# Minibinder mutations against MoxR3 from Actinomycetes

Target sequence: MHEDVLHYVVSLANATRHHPQVAVGASPRAELDLVQLSRARALLLGRDYVIPEDVKELATAAVAHRITLRPEMWVRKIAGADVVSELLRRLPVPRISGT

Starting binder: DRLRQIAAYIRPIASLIRYYDRLADELERSGDSSDHDDEFEFLARQIERFEKFAEKLRRMFRELEAASR

Co-folded model of the target and the binder:
């Protein structure tokens, strides 16, 4: 996996650890799961390499189930997905190729 | 070892499906039907999406397994 894509995954996990609505951020297990899911998506699409779009398509679901929100957020069951989606919109997306 | 790779990819998908299934069950049991339609739609989309994802990987596994005989 390209180093810039791996850094993107790590950056997302770090962002969850610093988000004010998150009590327990994403662990290294969440990073590994997202990498594995991204590789699986690449494989089904006929690639042997991951691109940033693979990560973006899976990150909301894969990371949301691995974070713990502060109790005031628990009324809304998909609040974790909302938080991760917000973080994804803010993070710079790596460029793998100059084209 | 490609078979082991594909099997390893399926495992986190099954975990995700179970997680979103639990959230949908919890939301239904809360008994409050108002203002939850977007949550049910999101949960249903994730479950369907990941079930299809897992089905495609399982099919790929079976095809590779058959070819390895």
């Amino acid at each position: 996996m390209h180093e810039d894509v791996l850094h993107y995954v790590v950056s997302l996990a770090n962002a969850t650890r610093h988000h004010p609505q998150v009590a327990v951020g994403a662990s290294p297990r969440a990073e590994l799961d997202l990498v594995q899911l991204s590789r699986a998506r690449a494989l089904l699409l006929g690639r042997d390499y991951v691109i940033p779009e693979d990560v973006k398509e899976l990150a909301t679901a894969a990371v949301a189930h691995r974070i713990t929100l502060r109790p005031e957020m628990w009324v809304r069951k998909i609040a974790g997905a909302d938080v991760v989606s917000e973080l994804l919109r803010r993070l710079p997306v790596p460029r793998i190729s100059g084209t | 070892d490609r078979l082991r790779q594909i099997a390893a990819y399926i495992r986190p998908i099954a975990s995700l499906i179970r997680y979103y299934d639990r959230l949908a069950d919890e939301l239904e049991r809360s008994g409050d039907s108002s203002d939850h339609d977007d949550e049910f739609e999101f949960l249903a989309r994730q479950i369907e999406r990941f079930e299809k994802f897992a089905e495609k990987l399982r099919r790929m596994f079976r095809e590779l397994e058959a070819a390895s005989r």

Nothing was tested at the bench: all structures and effects on binding came from computation.

## The faces of both helices

Trial 1 combined P12V+Y19D in the binder's first helix with F53M in its second, for a predicted gain over the starting design. V12 kept proline's contacts with target D33 and L37 and added Q36; valine also suits a helix better. D19 stayed against target H65 and formed a salt bridge with R66, which tyrosine could not. M53 lay on target A40, R41 and L44 but lacked phenylalanine's contact with L58. Elsewhere, binder L23 met target H65, L16 left target A62 and H65, and E26 lost its salt bridge to target K77. The credit could not be divided, and all three mutations entered the reference, the best design so far.

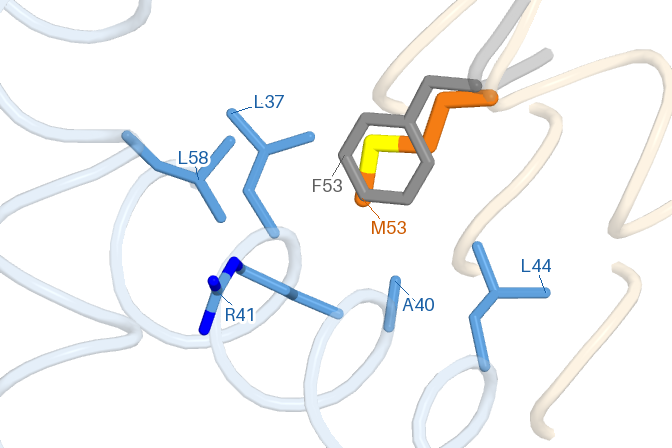
F53M among target L37, A40, R41, L44 and L58, with the old side chain gray, the new one orange and target residues blue. The close-ups each come from a single predicted structure, whose polar contacts are dashed; the description keeps to bonds found in a majority of the models.

Trial 2, Y20F+D35I+R49W, made no predicted difference. In the first helix, F20 still rested on target A61 and H65 but had no hydroxyl to bond with the A61 backbone. In the second, W49 traded arginine's hydrogen bond to the target E57 backbone for contact with L58, and position 35 stayed clear of the target. Added nonpolar contact may have offset the lost bonds. The reference stood.

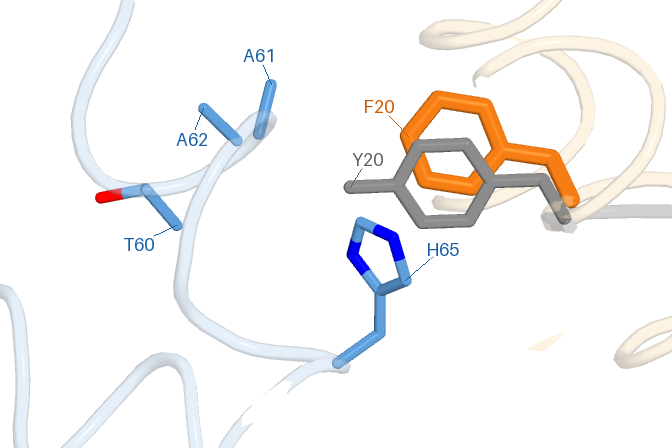
Y20F beside target T60, A61, A62 and H65.

In trial 3, A44N was predicted to be harmless but was not kept. Neither side chain at this second-helix position engaged the target.

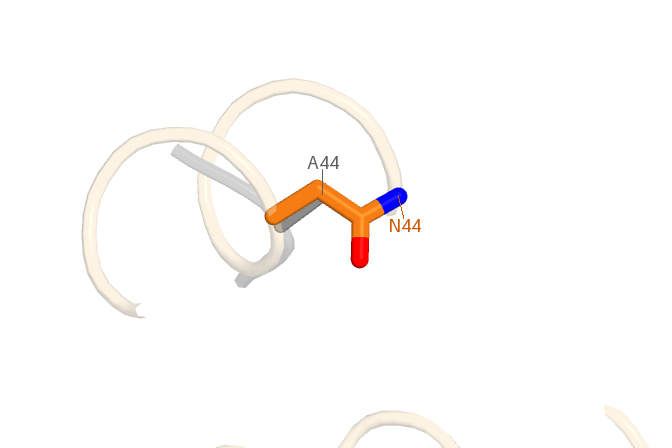
A44N, with no target residue near enough to draw.

Trial 4 tried M53L, a predicted loss. Leucine held only target L44, giving up A40 and R41. It is hydrophobic too, but shorter and branched, and probably could not span the patch as methionine and phenylalanine had. M53 stayed.

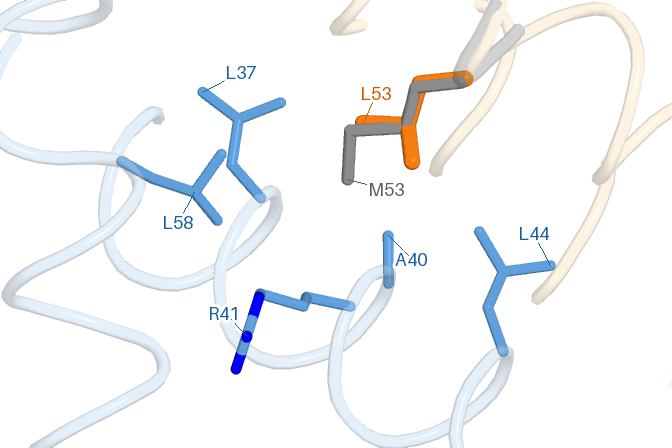
M53L facing target L37, A40, R41, L44 and L58.

With L16Q in the first helix, trial 5 brought a predicted gain. Leucine had touched only target L37. Glutamine kept that contact and hydrogen-bonded to target D33 and H65, although binder I13 loosened from L37. An amide on a nonpolar stem seemed to suit this border between hydrophobic and polar surface. Q16 joined the reference.

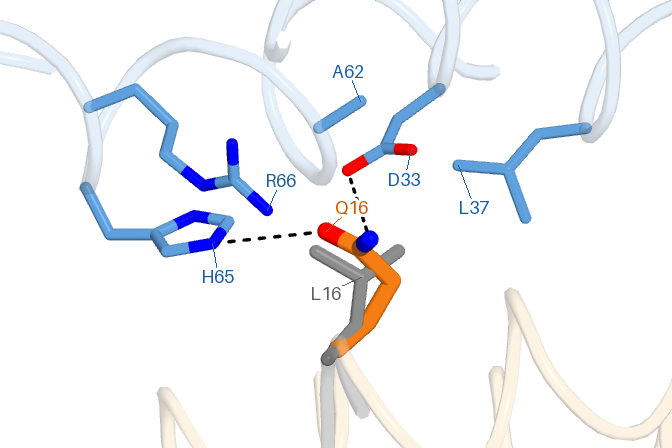
L16Q among target D33, L37, A62, H65 and R66.

## The start of the second helix

Trial 6, D35Q, left predicted binding unchanged and was set aside. Aspartate had made no lasting target contact, and the backbone of Q35 hydrogen-bonded to target K77. A bond to an exposed loop may add little over bonding to water.

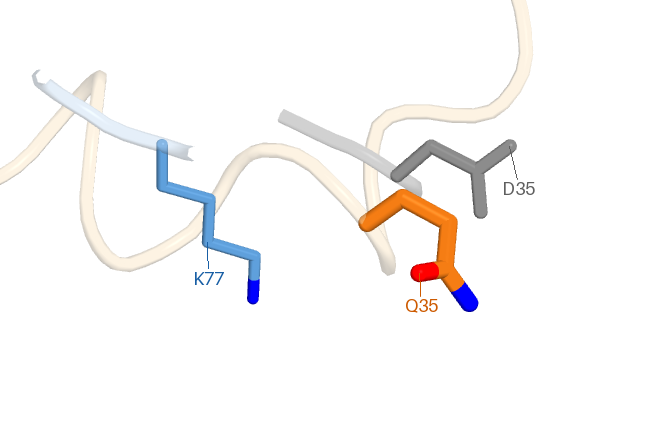
D35Q near target K77.

D35G, in trial 7, was likewise neutral in the prediction and not kept. Glycine made no target contact, so this position appeared to need no side chain.

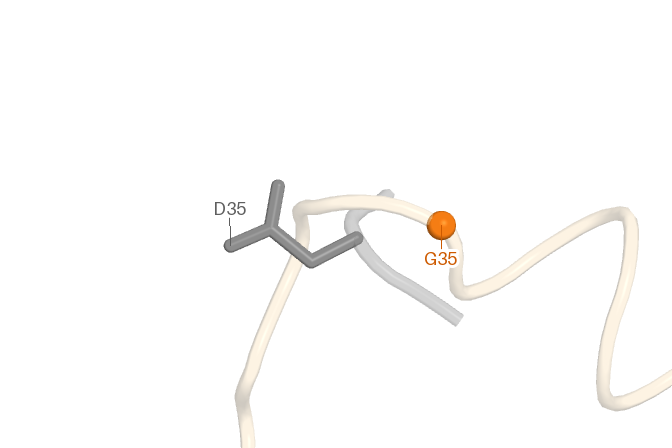
D35G, with the old binder laid onto the new pose and no target residue within drawing range.

Trial 8 made D35G+E39R+L43D, and the predicted loss was large. The complex could no longer be modelled reliably, although none of these residues had steadily touched the target in the reference. D35G had been tolerated alone, which pointed to the other two. R39 might have been repelled by target K77, or D43 might have disrupted the packing between the binder's helices. All three were dropped.

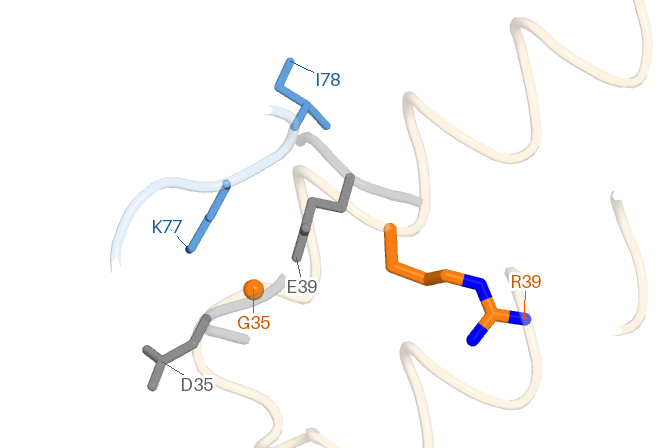
E39R and D35G near target K77 and I78, with the variant laid onto the earlier design's pose.

In trial 9, H36D gave neither a predicted gain nor a loss. Where histidine had held no steady contact, aspartate formed a salt bridge with target K77, and binder D35 also touched that lysine. As in trial 6, engaging K77 seemed worth little, and H36 stayed.

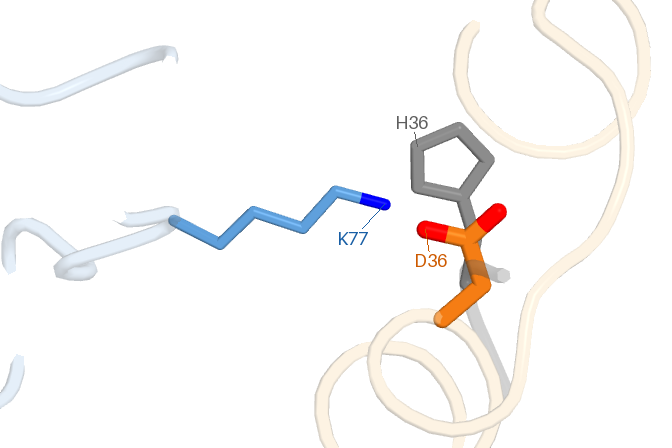
H36D beside target K77.

## Around target L37 and L44

Trial 10 paired I13V with K56R and was predicted to be helpful. In the first helix, V13 only grazed target L37, as isoleucine had. In the second, R56 kept lysine's contact with target L44 and added a hydrogen bond to its backbone, a role suited to the long reach and many donors of arginine. Binder L57 also settled against target A40. The new bond was a plausible cause, but neither mutation was tested alone. Both entered the reference.

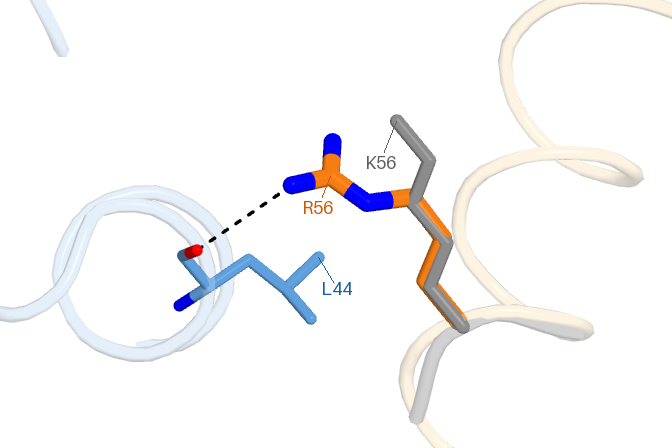
K56R against target L44.

## Away from the contact surface

S34P, in trial 11, had no predicted effect and was not kept. Neither residue touched the target, and proline is often tolerated at the start of a helix, as here.

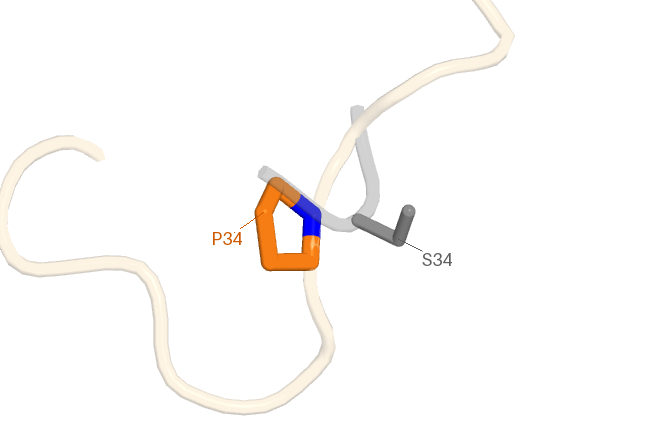
S34P, with no target residue close enough to show.

Trial 12 introduced A14Q, which was predicted to be harmless. This first-helix position made no target contact with either residue, and alanine remained.

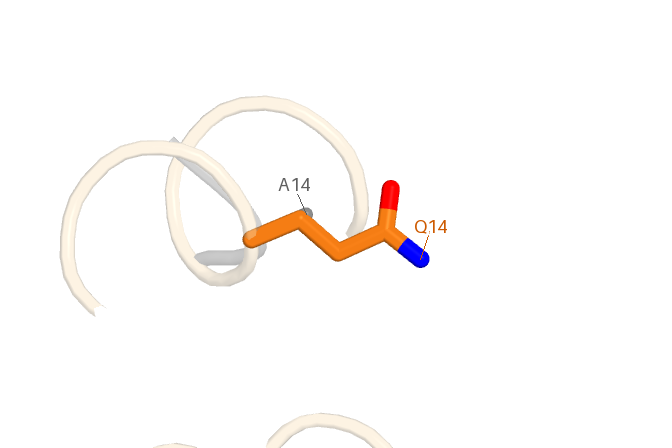
A14Q, with no target residue in drawing range.

For E28L+S34P in trial 13, predicted binding again held level. Swapping a charge for a hydrophobic group late in the first helix created no target contact, nor did the proline. Neither was retained.

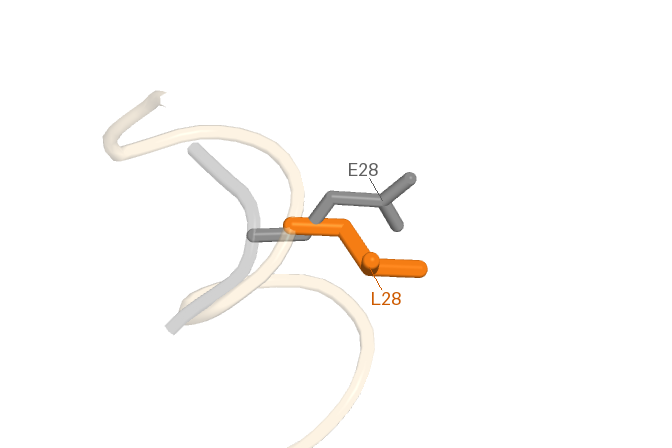
E28L, too far from the target for any of its residues to be drawn.

Trial 14, D1S+A24R+L43D, was predicted to be very harmful and was discarded. No trustworthy binding arrangement emerged. None of the original residues, at the N-terminus and in the first and second helices respectively, had a stable target contact, so the interface offered no explanation. L43D was shared with trial 8, suggesting that the fold needed a hydrophobic residue there, though that mutation was never isolated.

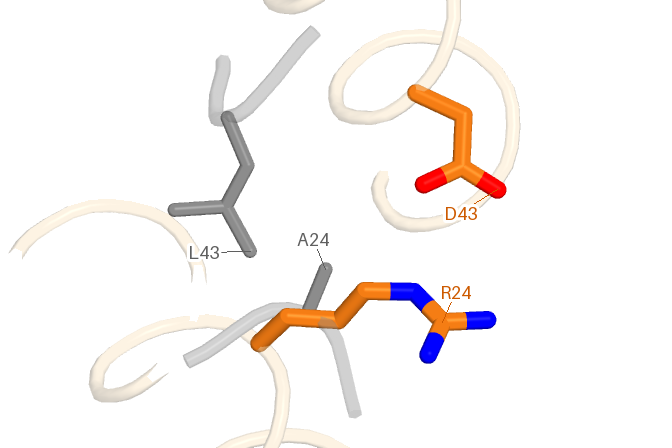
A24R and L43D, with the variant laid onto the earlier design's pose and no target residue near enough to draw.

## Facing target R66 and the nonpolar patch

V13D+D19E, in trial 15, produced a large predicted loss, leaving the binder's placement uncertain. V13 had sat at the edge of target L37, where a charge could be costly to bury. D19 had touched target H65 and paired with R66; glutamate kept the charge, but its extra length might have spoiled the fit. The reference stood.

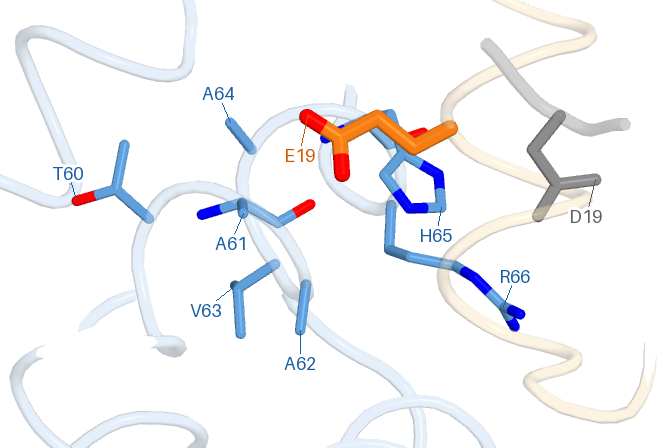
D19E near target T60 through R66, with the variant laid onto the earlier design's pose.

Trial 16, D19E+M53E, was also a large predicted loss, with no dependable model of the complex. Replacing M53 put a carboxylate where methionine had covered target A40, R41 and L44, a largely nonpolar surface despite the arginine. D19E appeared in both this trial and the previous one, but each time with a hydrophobic residue turned acidic, so its own effect remained unknown. Neither mutation was kept.

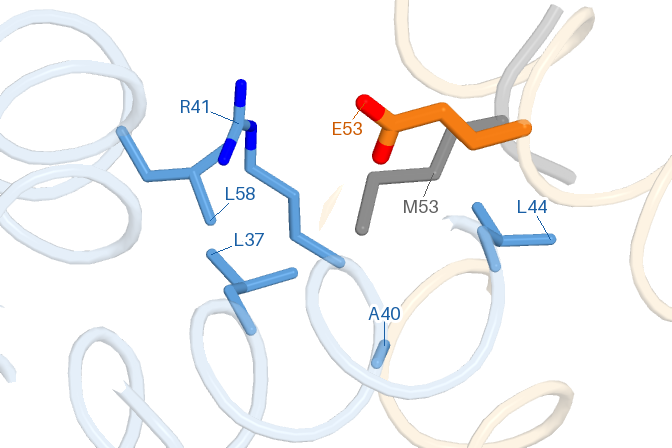
M53E among target L37, A40, R41, L44 and L58.

## The edges of the second helix and the connecting loop

Trial 17 made R49L+K52D+S68A with no predicted change. L49 gave up arginine's hydrogen bond to the target E57 backbone and only brushed L58, while positions 52 and 68 stayed off the target. As in trial 2, that bond appeared dispensable. The mutations were not adopted.

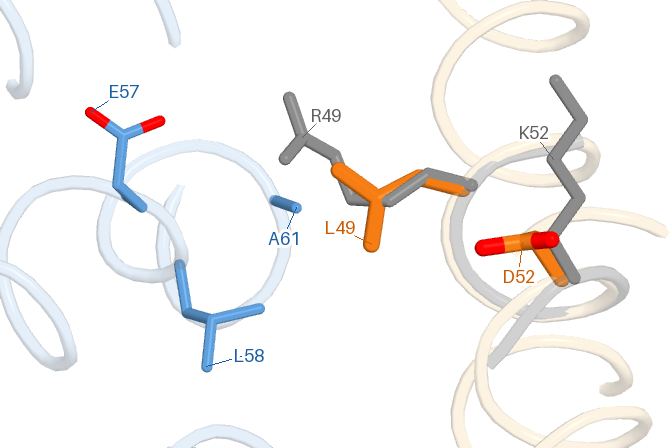
R49L and K52D near target E57, L58 and A61.

In trial 18, H36F+R49L+M60A was predicted to be harmless. F36 lost histidine's faint contact with target K77, and L49 again traded the E57 bond for a light touch on L58. A60 could not reach target L43 and L44 as methionine had, and binder M53 also slipped off L44. The contacts did not explain why these losses cost so little. The reference stayed.

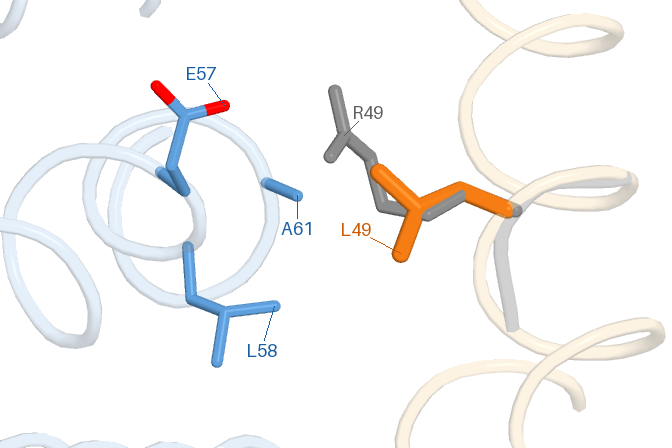
R49L beside target E57, L58 and A61.

Trial 19 placed G31P in the loop between the helices, and predicted binding did not move. Neither residue contacted the target, and the loop apparently accepted the stiffer backbone. Glycine was kept.

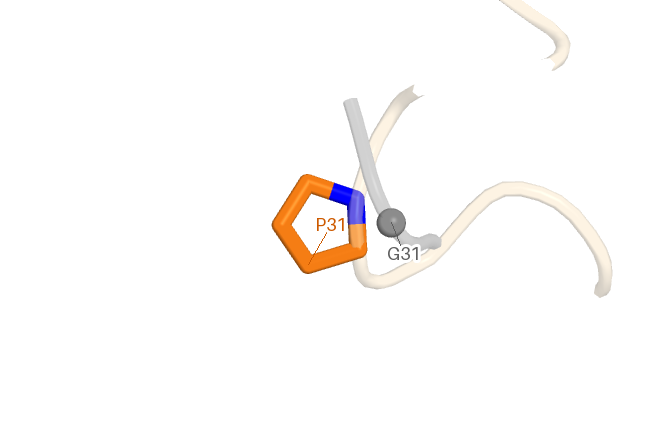
G31P, with no target residue close enough to draw.

## What MoxR3 wants from a binder

The best design was the reference from trial 10, carrying P12V+I13V+L16Q+Y19D+F53M+K56R. It had a confidently modelled interface and a large predicted gain over the start.

Final binder: DRLRQIAAYIRVVASQIRDYDRLADELERSGDSSDHDDEFEFLARQIERFEKMAERLRRMFRELEAASR

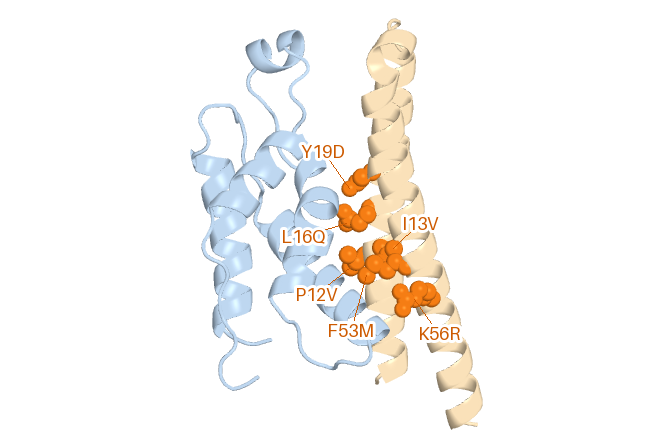
The whole final complex, with the target pale blue, the binder pale orange and side chains that differ from the start as orange spheres.

The predictions favored nonpolar cover for target L37, A40, L43, L44 and A61. Binder I6, Y9, V12 and Y20 supplied it from the first helix, and F50, M53, L57 and M60 from the second, with F42 on target T60 and A81. Several of these were never varied, and M60 appeared expendable. Position 53 did best with a long hydrophobic side chain, methionine being preferred to leucine.

Around that surface, the predictions favored well-placed polar groups. Glutamine at 16, linking target D33 and H65, was the only gain traced to a single mutation. Aspartate at 19 paired with target R66 and arginine at 56 bonded to the target L44 backbone, each as part of a helpful combination. Contacts with target K77 brought no predicted benefit, and binder position 49 tolerated varied side chains.

The predictions argued against acidic residues at binder positions 13, 43 and 53, though each was tried only alongside other mutations. Keeping these positions hydrophobic was the safer choice, even at 43, which probably supported the fold.